A tryptophan sits in a loop of our target, a polymerase nucleotidyl transferase domain-containing protein from Actinomycetes. It belongs to a site that mixes charged and hydrophobic side chains.

Target sequence: MKYDDDGFREYVAERLAALPNVLAVTLGGSRAQGTHSPDSDWDFGIYYRGPFDPEGLRAIGWEGEVFDVGAWGAGVFNGGAWLTIDGRHVDVLYRDLDVVEHELKEAGEGRFHWEPLMFHLAGIPSYLVVAELAVNEVLRGSLPRPEFPDALRESAPKQWRERANLTMLYAKKAYVARGQVAEVAGALATAAMYTAHAVLAARGEWVLNEKRLLAKAGLRDMDRIIAELGQGPDSLARAVAATERLLAEQ

Starting minibinder, 64 residues: MSEFLLEFLRQQFRDLLHRYAHARRFAGDPANRERARRLARDLADIMRAMKRFMSDEEFEEILD

Folding the sequences together gives this model.
């Protein structure tokens, strides 16, 4: 490897900051939070205003895949790159600063919307890009560093619990009597993840990804409930009831 | 059953409407223009589904 970790982050940040229309570069993930292992991925964000052409990123010549803007399907998560640089796994995330600033304002007023994203089983709230501002390290440029908005602490738990409740109700009404184990398992896990978002939002804690979501919300007992699922309607009904109790306690 | 299904459809409609509004707001970007077109089709589909389960007055209330 040509770079140590400090030299590596500076090398990558300098190259990313040189891209046209990029105004800021961040380091995210476990490395920004100090929770990483030596083998942890490197998560960089590039904040641009106006047109962004991924061909500039491709032209740097790093090995990997550079996606077009819009390729990831989510409005606030609109693309990125999966790279190998100097023997390290690197993710680059595109962030349209006009979109980020809009979502910052919306979150400050307690508003957000939900988006599906294949990398997140529970989807993402639009305020995820605000969480990134609050938590990530700015390597180049300057970005706002918001606190968790009081209005969002009030509004987000209700919206997430409503989503969880509908998910639980559907499983109870549609899957349990039919003995559909896989569908019950999926629904219970998803409802727990929605509830975890509610719990953390009520505490004013940002969620950046799903890797520690249930743990942070005190909901890891879902693993035991899932592991003990039986194959009959009575067993599935007991698992639903156990999940309802677990989610209500938090 | 129809009450449960309607609540589920209302949540789906709300999600799609917010995503559509977001795509339209940023439609200066070609990716969001295309996303808005797809979301508009999805909205039309879910509105047709919702109309099967509610009165005209109930449907108008959702649009407000």
């Amino acid at each position: 490897m040509k770079y140590d970790d400090d030299g590596f982050r500076e090398y990558v940040a300098e190259r990313l900051a040189a891209l046209p229309n990029v105004l800021a570069v961040t380091l995210g993930g476990s490395r920004a939070q100090g929770t990483h292992s030596p083998d942890s991925d490197w998560d960089f964000g590039i904040y641009y205003r106006g047109p962004f052409d991924p061909e500039g990123l491709r032209a740097i010549g790093w090995e990997g895949e550079v996606f077009d803007v819009g390729a990831w399907g989510a409005g606030v998560f609109n693309g990125g790159a999966w790279l190998t640089i100097d023997g390290r796994h690197v993710d680059v995330l595109y962030r349209d600063l006009d979109v980020v600033e809009h979502e910052l304002k919306e979150a400050g007023e307690g508003r957000f919307h939900w988006e599906p994203l294949m990398f997140h089983l529970a989807g993402i709230p639009s305020y995820l890009v605000v969480a990134e501002l609050a938590v990530n390290e700015v390597l180049r440029g300057s970005l706002p560093r918001p606190e968790f908005p009081d209005a969002l602490r009030e509004s987000a738990p209700k919206q997430w619990r409503e989503r969880a409740n509908l998910t639980m109700l559907y499983a109870k009404k549609a899957y349990v009597a039919r003995g559909q184990v896989a569908e019950v398992a999926g629904a219970l896990a998803t409802a727990a993840m929605y509830t975890a978002h509610a719990v953390l939002a009520a505490r004013g804690e940002w969620v950046l990804n799903e890797k520690r979501l249930l743990a942070k919300a005190g909901l890891r007992d879902m693993d035991r409930i899932i592991a003990e699922l039986g194959q009959g309607p009575d067993s599935l009904a007991r698992a639903v009831a156990a999940t309802e109790r677990l989610l209500a306690e938090q | 059953m129809s009450e449960f299904l309607l609540e589920f459809l209302r949540q789906q409609f709300r999600d799609l409407l917010h995503r559509y509004a977001h795509a339209r707001r940023f439609a200066g970007d070609p990716a969001n223009r295309e996303r808005a077109r797809r979301l508009a089709r999805d909205l039309a589909d879910i509105m047709r589904a919702m109309k099967r389960f509610m009165s005209d007055e109930e449907f108008e209330e959702i649009l407000d």

Every structure and outcome here is a computed view of the interface, and none comes from a laboratory. The binder's first helix makes most of the contacts, including one with that tryptophan, W114. Mutations always belong to the binder, and each variant is built on and compared with the reference, the best design so far.

## Variant 1

What happens to affinity when Q11R+D15E+R25K+R35G is introduced?

Result: Predicted affinity falls sharply, and the binder cannot be placed reliably. In the reference, D15 forms a salt bridge with target R163, and R35 hydrogen-bonds to the target's G73 backbone. Glutamate keeps the charge but changes the reach, while glycine has no side chain to offer.

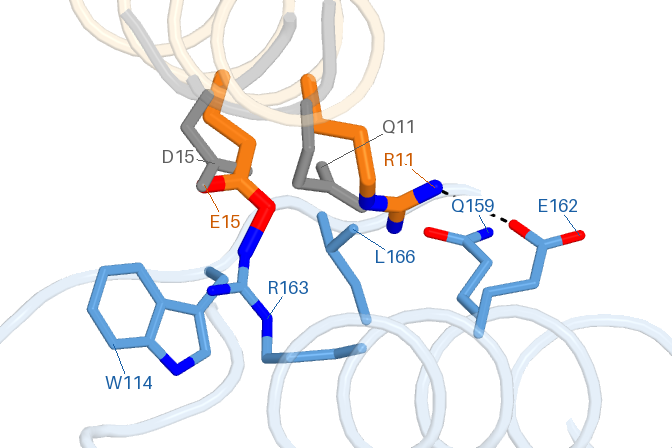
Q11R+D15E near target W114, R163 and L166, with old side chains gray, new ones orange and target residues blue. Each close-up shows one of several predicted models, with close polar atoms joined by dashes; the text counts only contacts that most of the models share.

## Variant 2

Suppose we introduce Q11L+R25Y+E34Q+R35A. What would happen to binding?

Result: It is predicted to weaken greatly, with no dependable pose. Alanine cannot reproduce R35's bond to target G73, and tyrosine removes a charge beside target H102. Either might contribute.

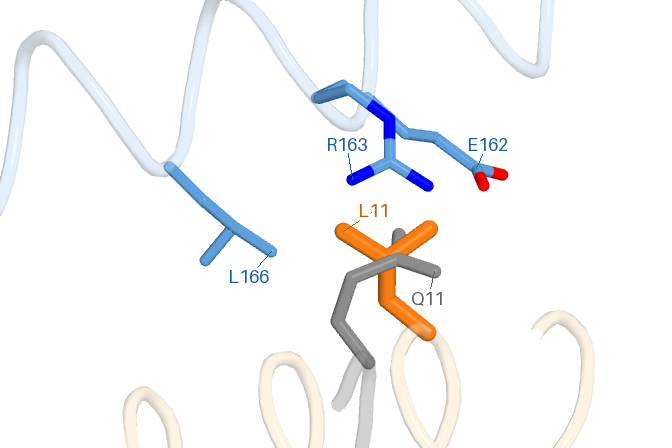
Q11L beside target E162, R163 and L166.

## Variant 3

Is it true that E7D+R14L+D15T+F26E leaves binding unaffected?

Result: No, modelled binding drops steeply, and placement becomes uncertain. Binder positions 14 and 15 lose the charges that pair with target E162 and R163. F26E also puts an acid where it could repel target D98.

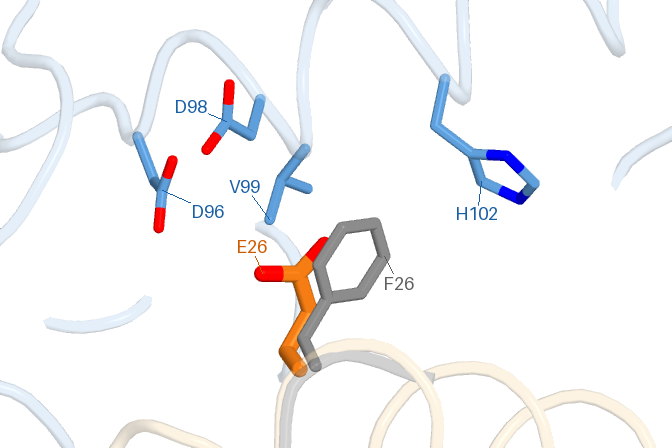
F26E laid onto the reference pose, near target D98, V99 and H102.

## Variant 4

What does E7L+R19H+F26L+A31F do to affinity?

Result: Computed affinity falls a long way, leaving no trustworthy contacts to read. In the reference, R19 lies against target E115 and P116, and F26 covers target D98, V99 and H102. Their shorter replacements may not reach as well.

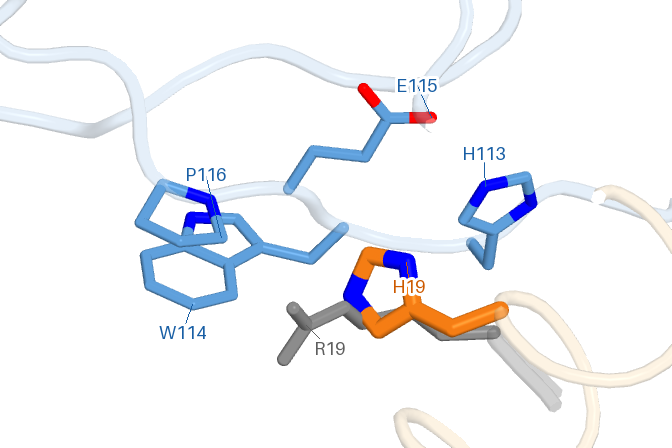
R19H beside the target loop from H113 to P116.

## Variant 5

Suppose the binder carries Q11E+R25Y+F26V. How would it fare?

Result: Binding is expected to be much weaker, and no clear pose emerges. Q11E brings a charge beside the target's hydrophobic L166, while valine probably covers less of target V99 and H102 than the F26 ring does.

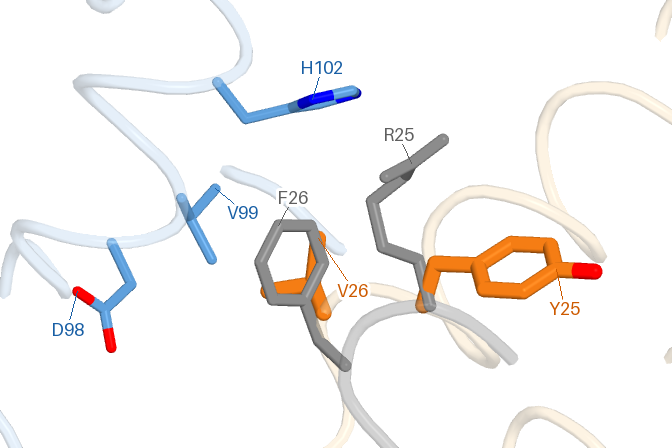
F26V+R25Y overlaid on the reference pose, with target D98, V99 and H102.

## Variant 6

Would F4M+D15F+R19I+R25F leave binding as it is?

Result: No, predicted binding drops heavily, and the binder's position is unresolved. Three charged interface residues turn hydrophobic, which rules out D15's salt bridge to target R163. Added hydrophobic surface apparently does not compensate.

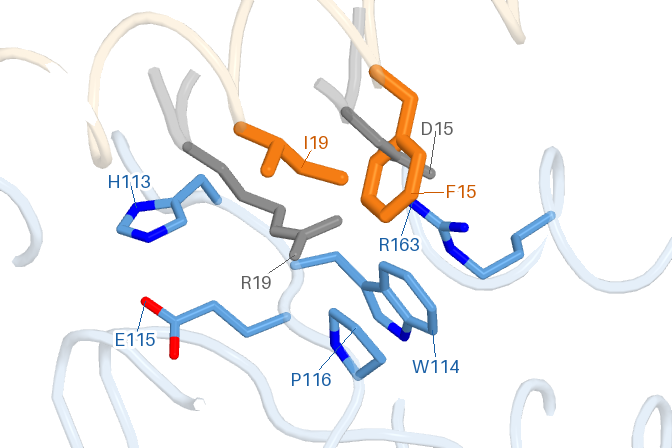
R19I+D15F placed on the reference pose, near target W114, E115, P116 and R163.

## Variant 7

What happens to affinity with E7W+H22T+R25N?

Result: Modelled affinity falls markedly, without a reliable complex. In the reference, H22 hydrogen-bonds to target E103 and rests against target H113, while R25 meets target H102. Threonine and asparagine may be too short to span those gaps.

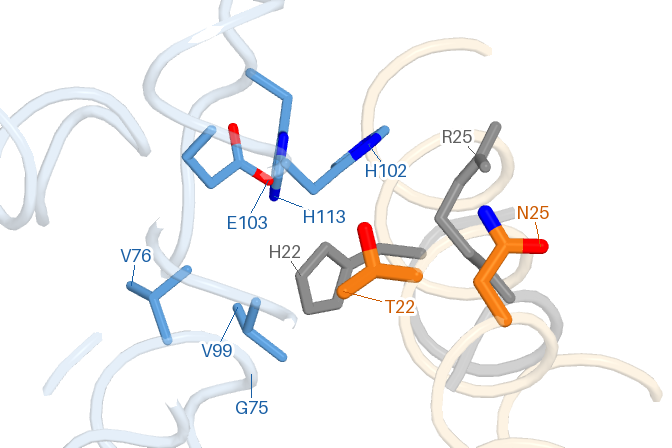
H22T+R25N near target H102, E103 and H113.

## Variant 8

Suppose we introduce Q11L+H22F+D29E. How would binding respond?

Result: It is predicted to improve, and this becomes the reference. F22 gives up the hydrogen bond to target E103 but nestles against target G75, V76 and V99 as well as H113, suggesting that this pocket prefers a nonpolar ring.

Binder L11 touches target R163 in addition to L166, and the longer E29 settles against target V69, which D29 only grazes. The binder's unchanged R25 gains a hydrogen bond to target H102. The mutations arrive together, so none earns the credit alone.

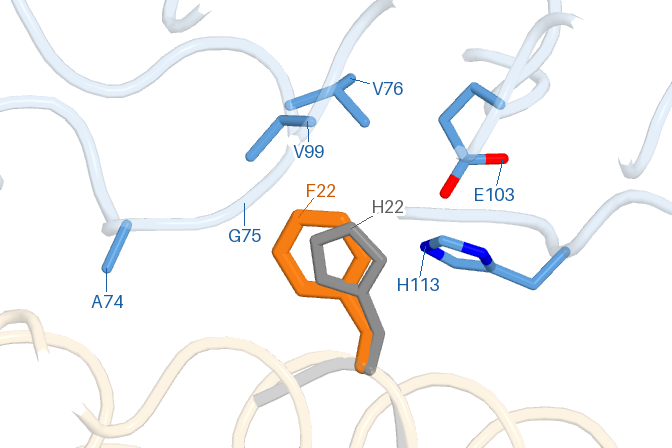
H22F among target G75, V76, V99, E103 and H113.

## Variant 9

Is it true that R19Y+F22T+F26D+E29T makes no difference?

Result: No, computed binding drops sharply, and the pose is in doubt. Both binder rings around target V99 give way to small polar groups, probably leaving that surface uncovered, and D26 may repel target D98.

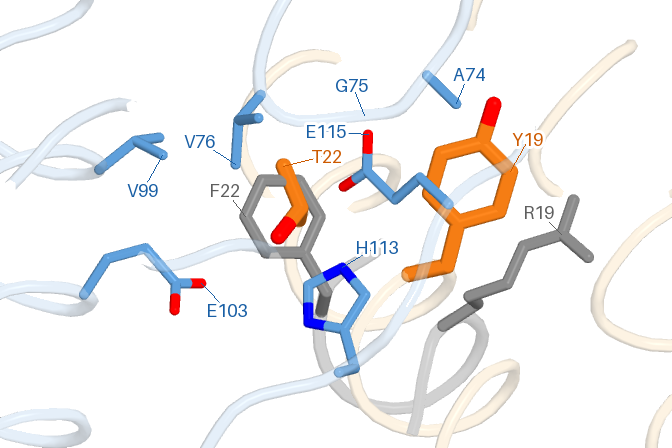
F22T+R19Y near target V76, V99, H113 and E115.

## Variant 10

Where does affinity go with F4Y+L11Y+H18L+F26Y?

Result: Predicted affinity falls steeply. Y11 gains a hydrogen bond to target R163, and L18 still meets target H113. However, Y4 loses target Y170 and K173, Y26 loses target D98 and H102, and R35 releases target G73. These scattered losses seem to outweigh the gains.

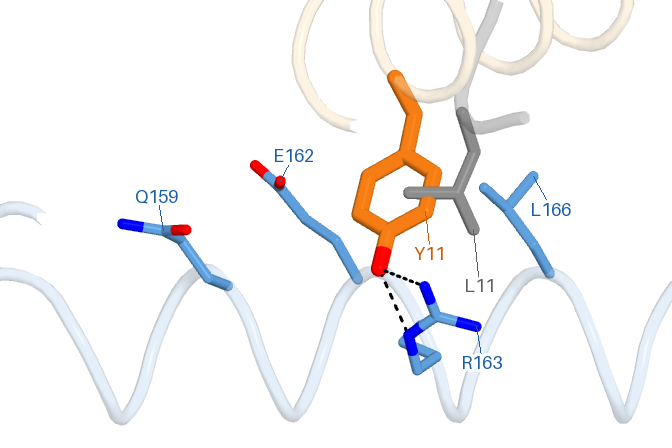
L11Y beside target E162, R163 and L166.

## Variant 11

Suppose we make D15H+E29D+A31L. What becomes of binding?

Result: It is expected to weaken greatly. H15 lies against target W114 but lacks the salt bridge to R163, and D29 loses target V69. Although L31 reaches target A74, the hydrogen bonds to target H102 and G73 disappear. Losing these polar links plausibly costs more than the new packing returns.

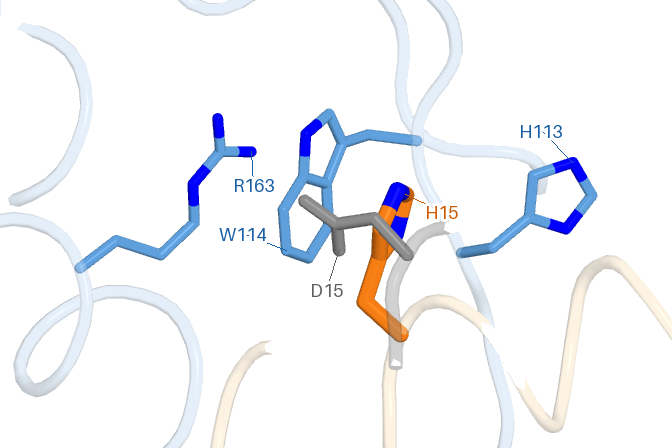
D15H with target H113, W114 and R163.

## Variant 12

Is binding indifferent to F4V+L5D+F8L+A31S?

Result: No, predicted binding rises, and this becomes the reference. Binder positions 5 and 8, previously without stable contacts, join the interface: D5 forms a salt bridge with target K173, and L8 leans on target Y170.

The smaller V4 lets go of target K173 but keeps L169 and Y170, and E7 now rests on target L166. S31, like the alanine before it, only skims the target. A closer fit along the first helix is a likely explanation, though no mutation is tested alone.

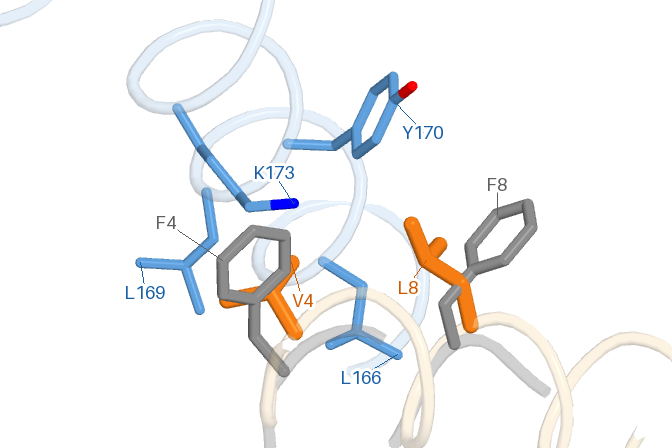
F4V+F8L near target L166, L169, Y170 and K173.

## Variant 13

What happens to affinity when A23N+D42Q+F53L is introduced?

Result: Computed affinity holds about steady, and the reference stays. None of these positions engages the target consistently before or after, which probably explains the tolerance.

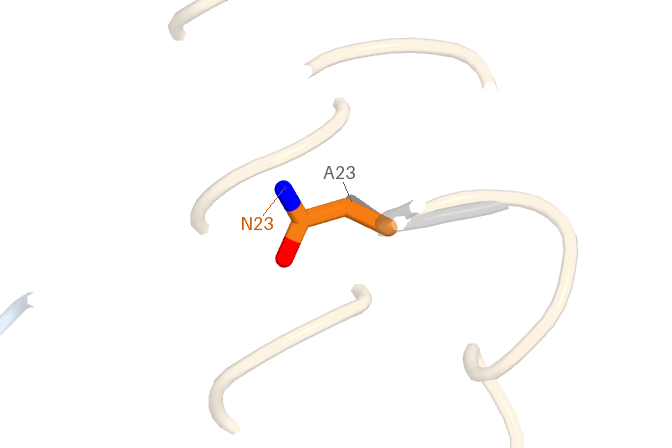
A23N, with no target residue close enough to draw.

## Variant 14

Suppose the binder takes on D5Q+L11W+R14K+N32I. How would binding change?

Result: It is predicted to be far weaker. Q5 loses the salt bridge to target K173, and K14, though still positive, merely brushes target E162. W11 adds contact with target E162 and I32 with target A74, but these apparently cannot replace the ion pairs.

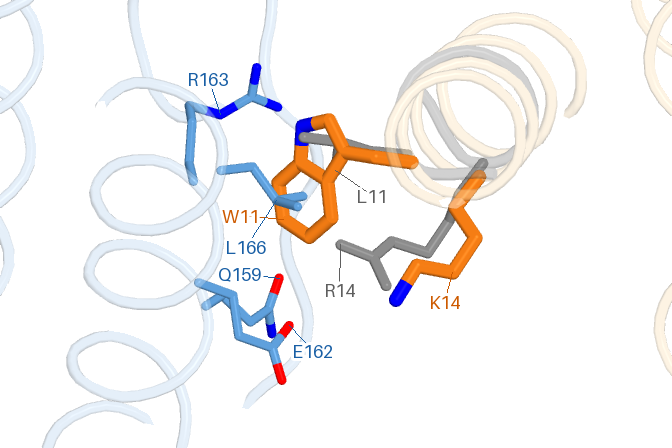
L11W+R14K beside target E162, R163 and L166.

## Variant 15

Is it true that L11Q+R19V+S31Y+R35T leaves binding unchanged?

Result: No, modelled binding drops severely, with no credible placement. Long arginines reaching target E115, P116 and G73 become short, branched residues that generally suit helices poorly. Both reach and helix stability may suffer.

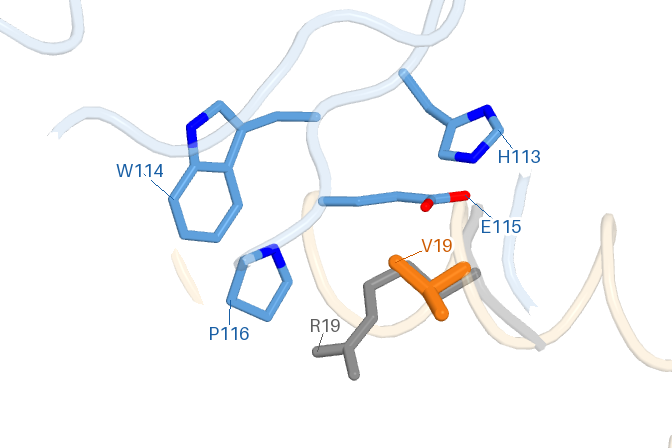
R19V laid onto the reference pose, beside target E115 and P116.

## Variant 16

How does affinity respond to R19L+R25H+R35Y?

Result: Predicted affinity falls sharply, and the binding geometry is uncertain. The reference's arginines meet target E115 and P116, H102, and G73 and A74, respectively. Their replacements are still sizeable, suggesting that bulk cannot substitute for a flexible, charged side chain.

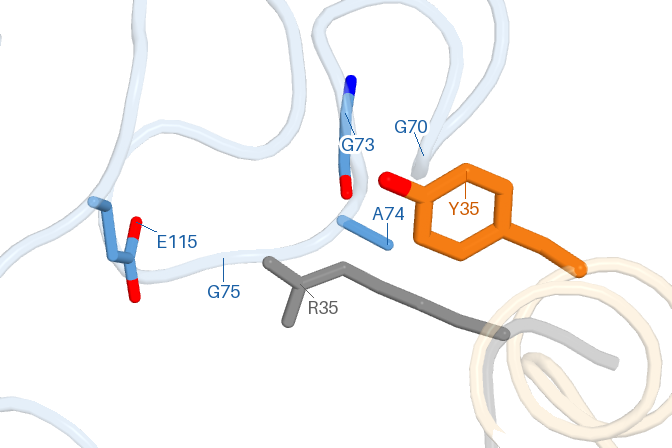
R35Y overlaid on the reference pose, near target G73, A74 and E115.

## What the target asks for

The best design is variant 12, which carries Q11L+H22F+D29E together with F4V+L5D+F8L+A31S. Its interface is confidently modelled, and it is predicted to bind better than the start.

Final sequence: MSEVDLELLRLQFRDLLHRYAFARRFAGEPSNRERARRLARDLADIMRAMKRFMSDEEFEEILD

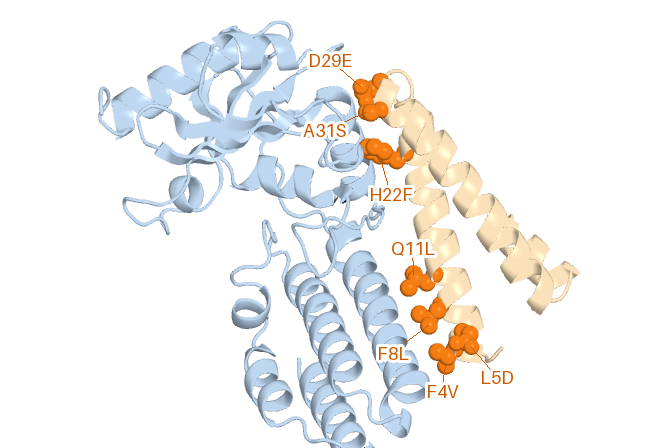
The final complex, with the target pale blue, the binder pale orange and side chains that differ from the start as orange spheres.

The predictions favor a first helix that combines fitted hydrophobic groups with matched charges. Modest aliphatic side chains at binder positions 4, 8 and 11 suit target L166, L169 and Y170, while phenylalanines at 22 and 26 cover the surface around target V99. Binder D5, R14 and D15 pair with target K173, E162 and R163, respectively.

They also favor keeping binder H18 against target H113, E29 against target V69, and the long arginines at 19, 25 and 35, the last bonding to the target's G73 backbone.

The predictions argue against breaking the salt bridges, placing small polar residues at 22 or 26, or putting large aromatics at 11. Because every variant changes several residues, these preferences are inferred from combinations.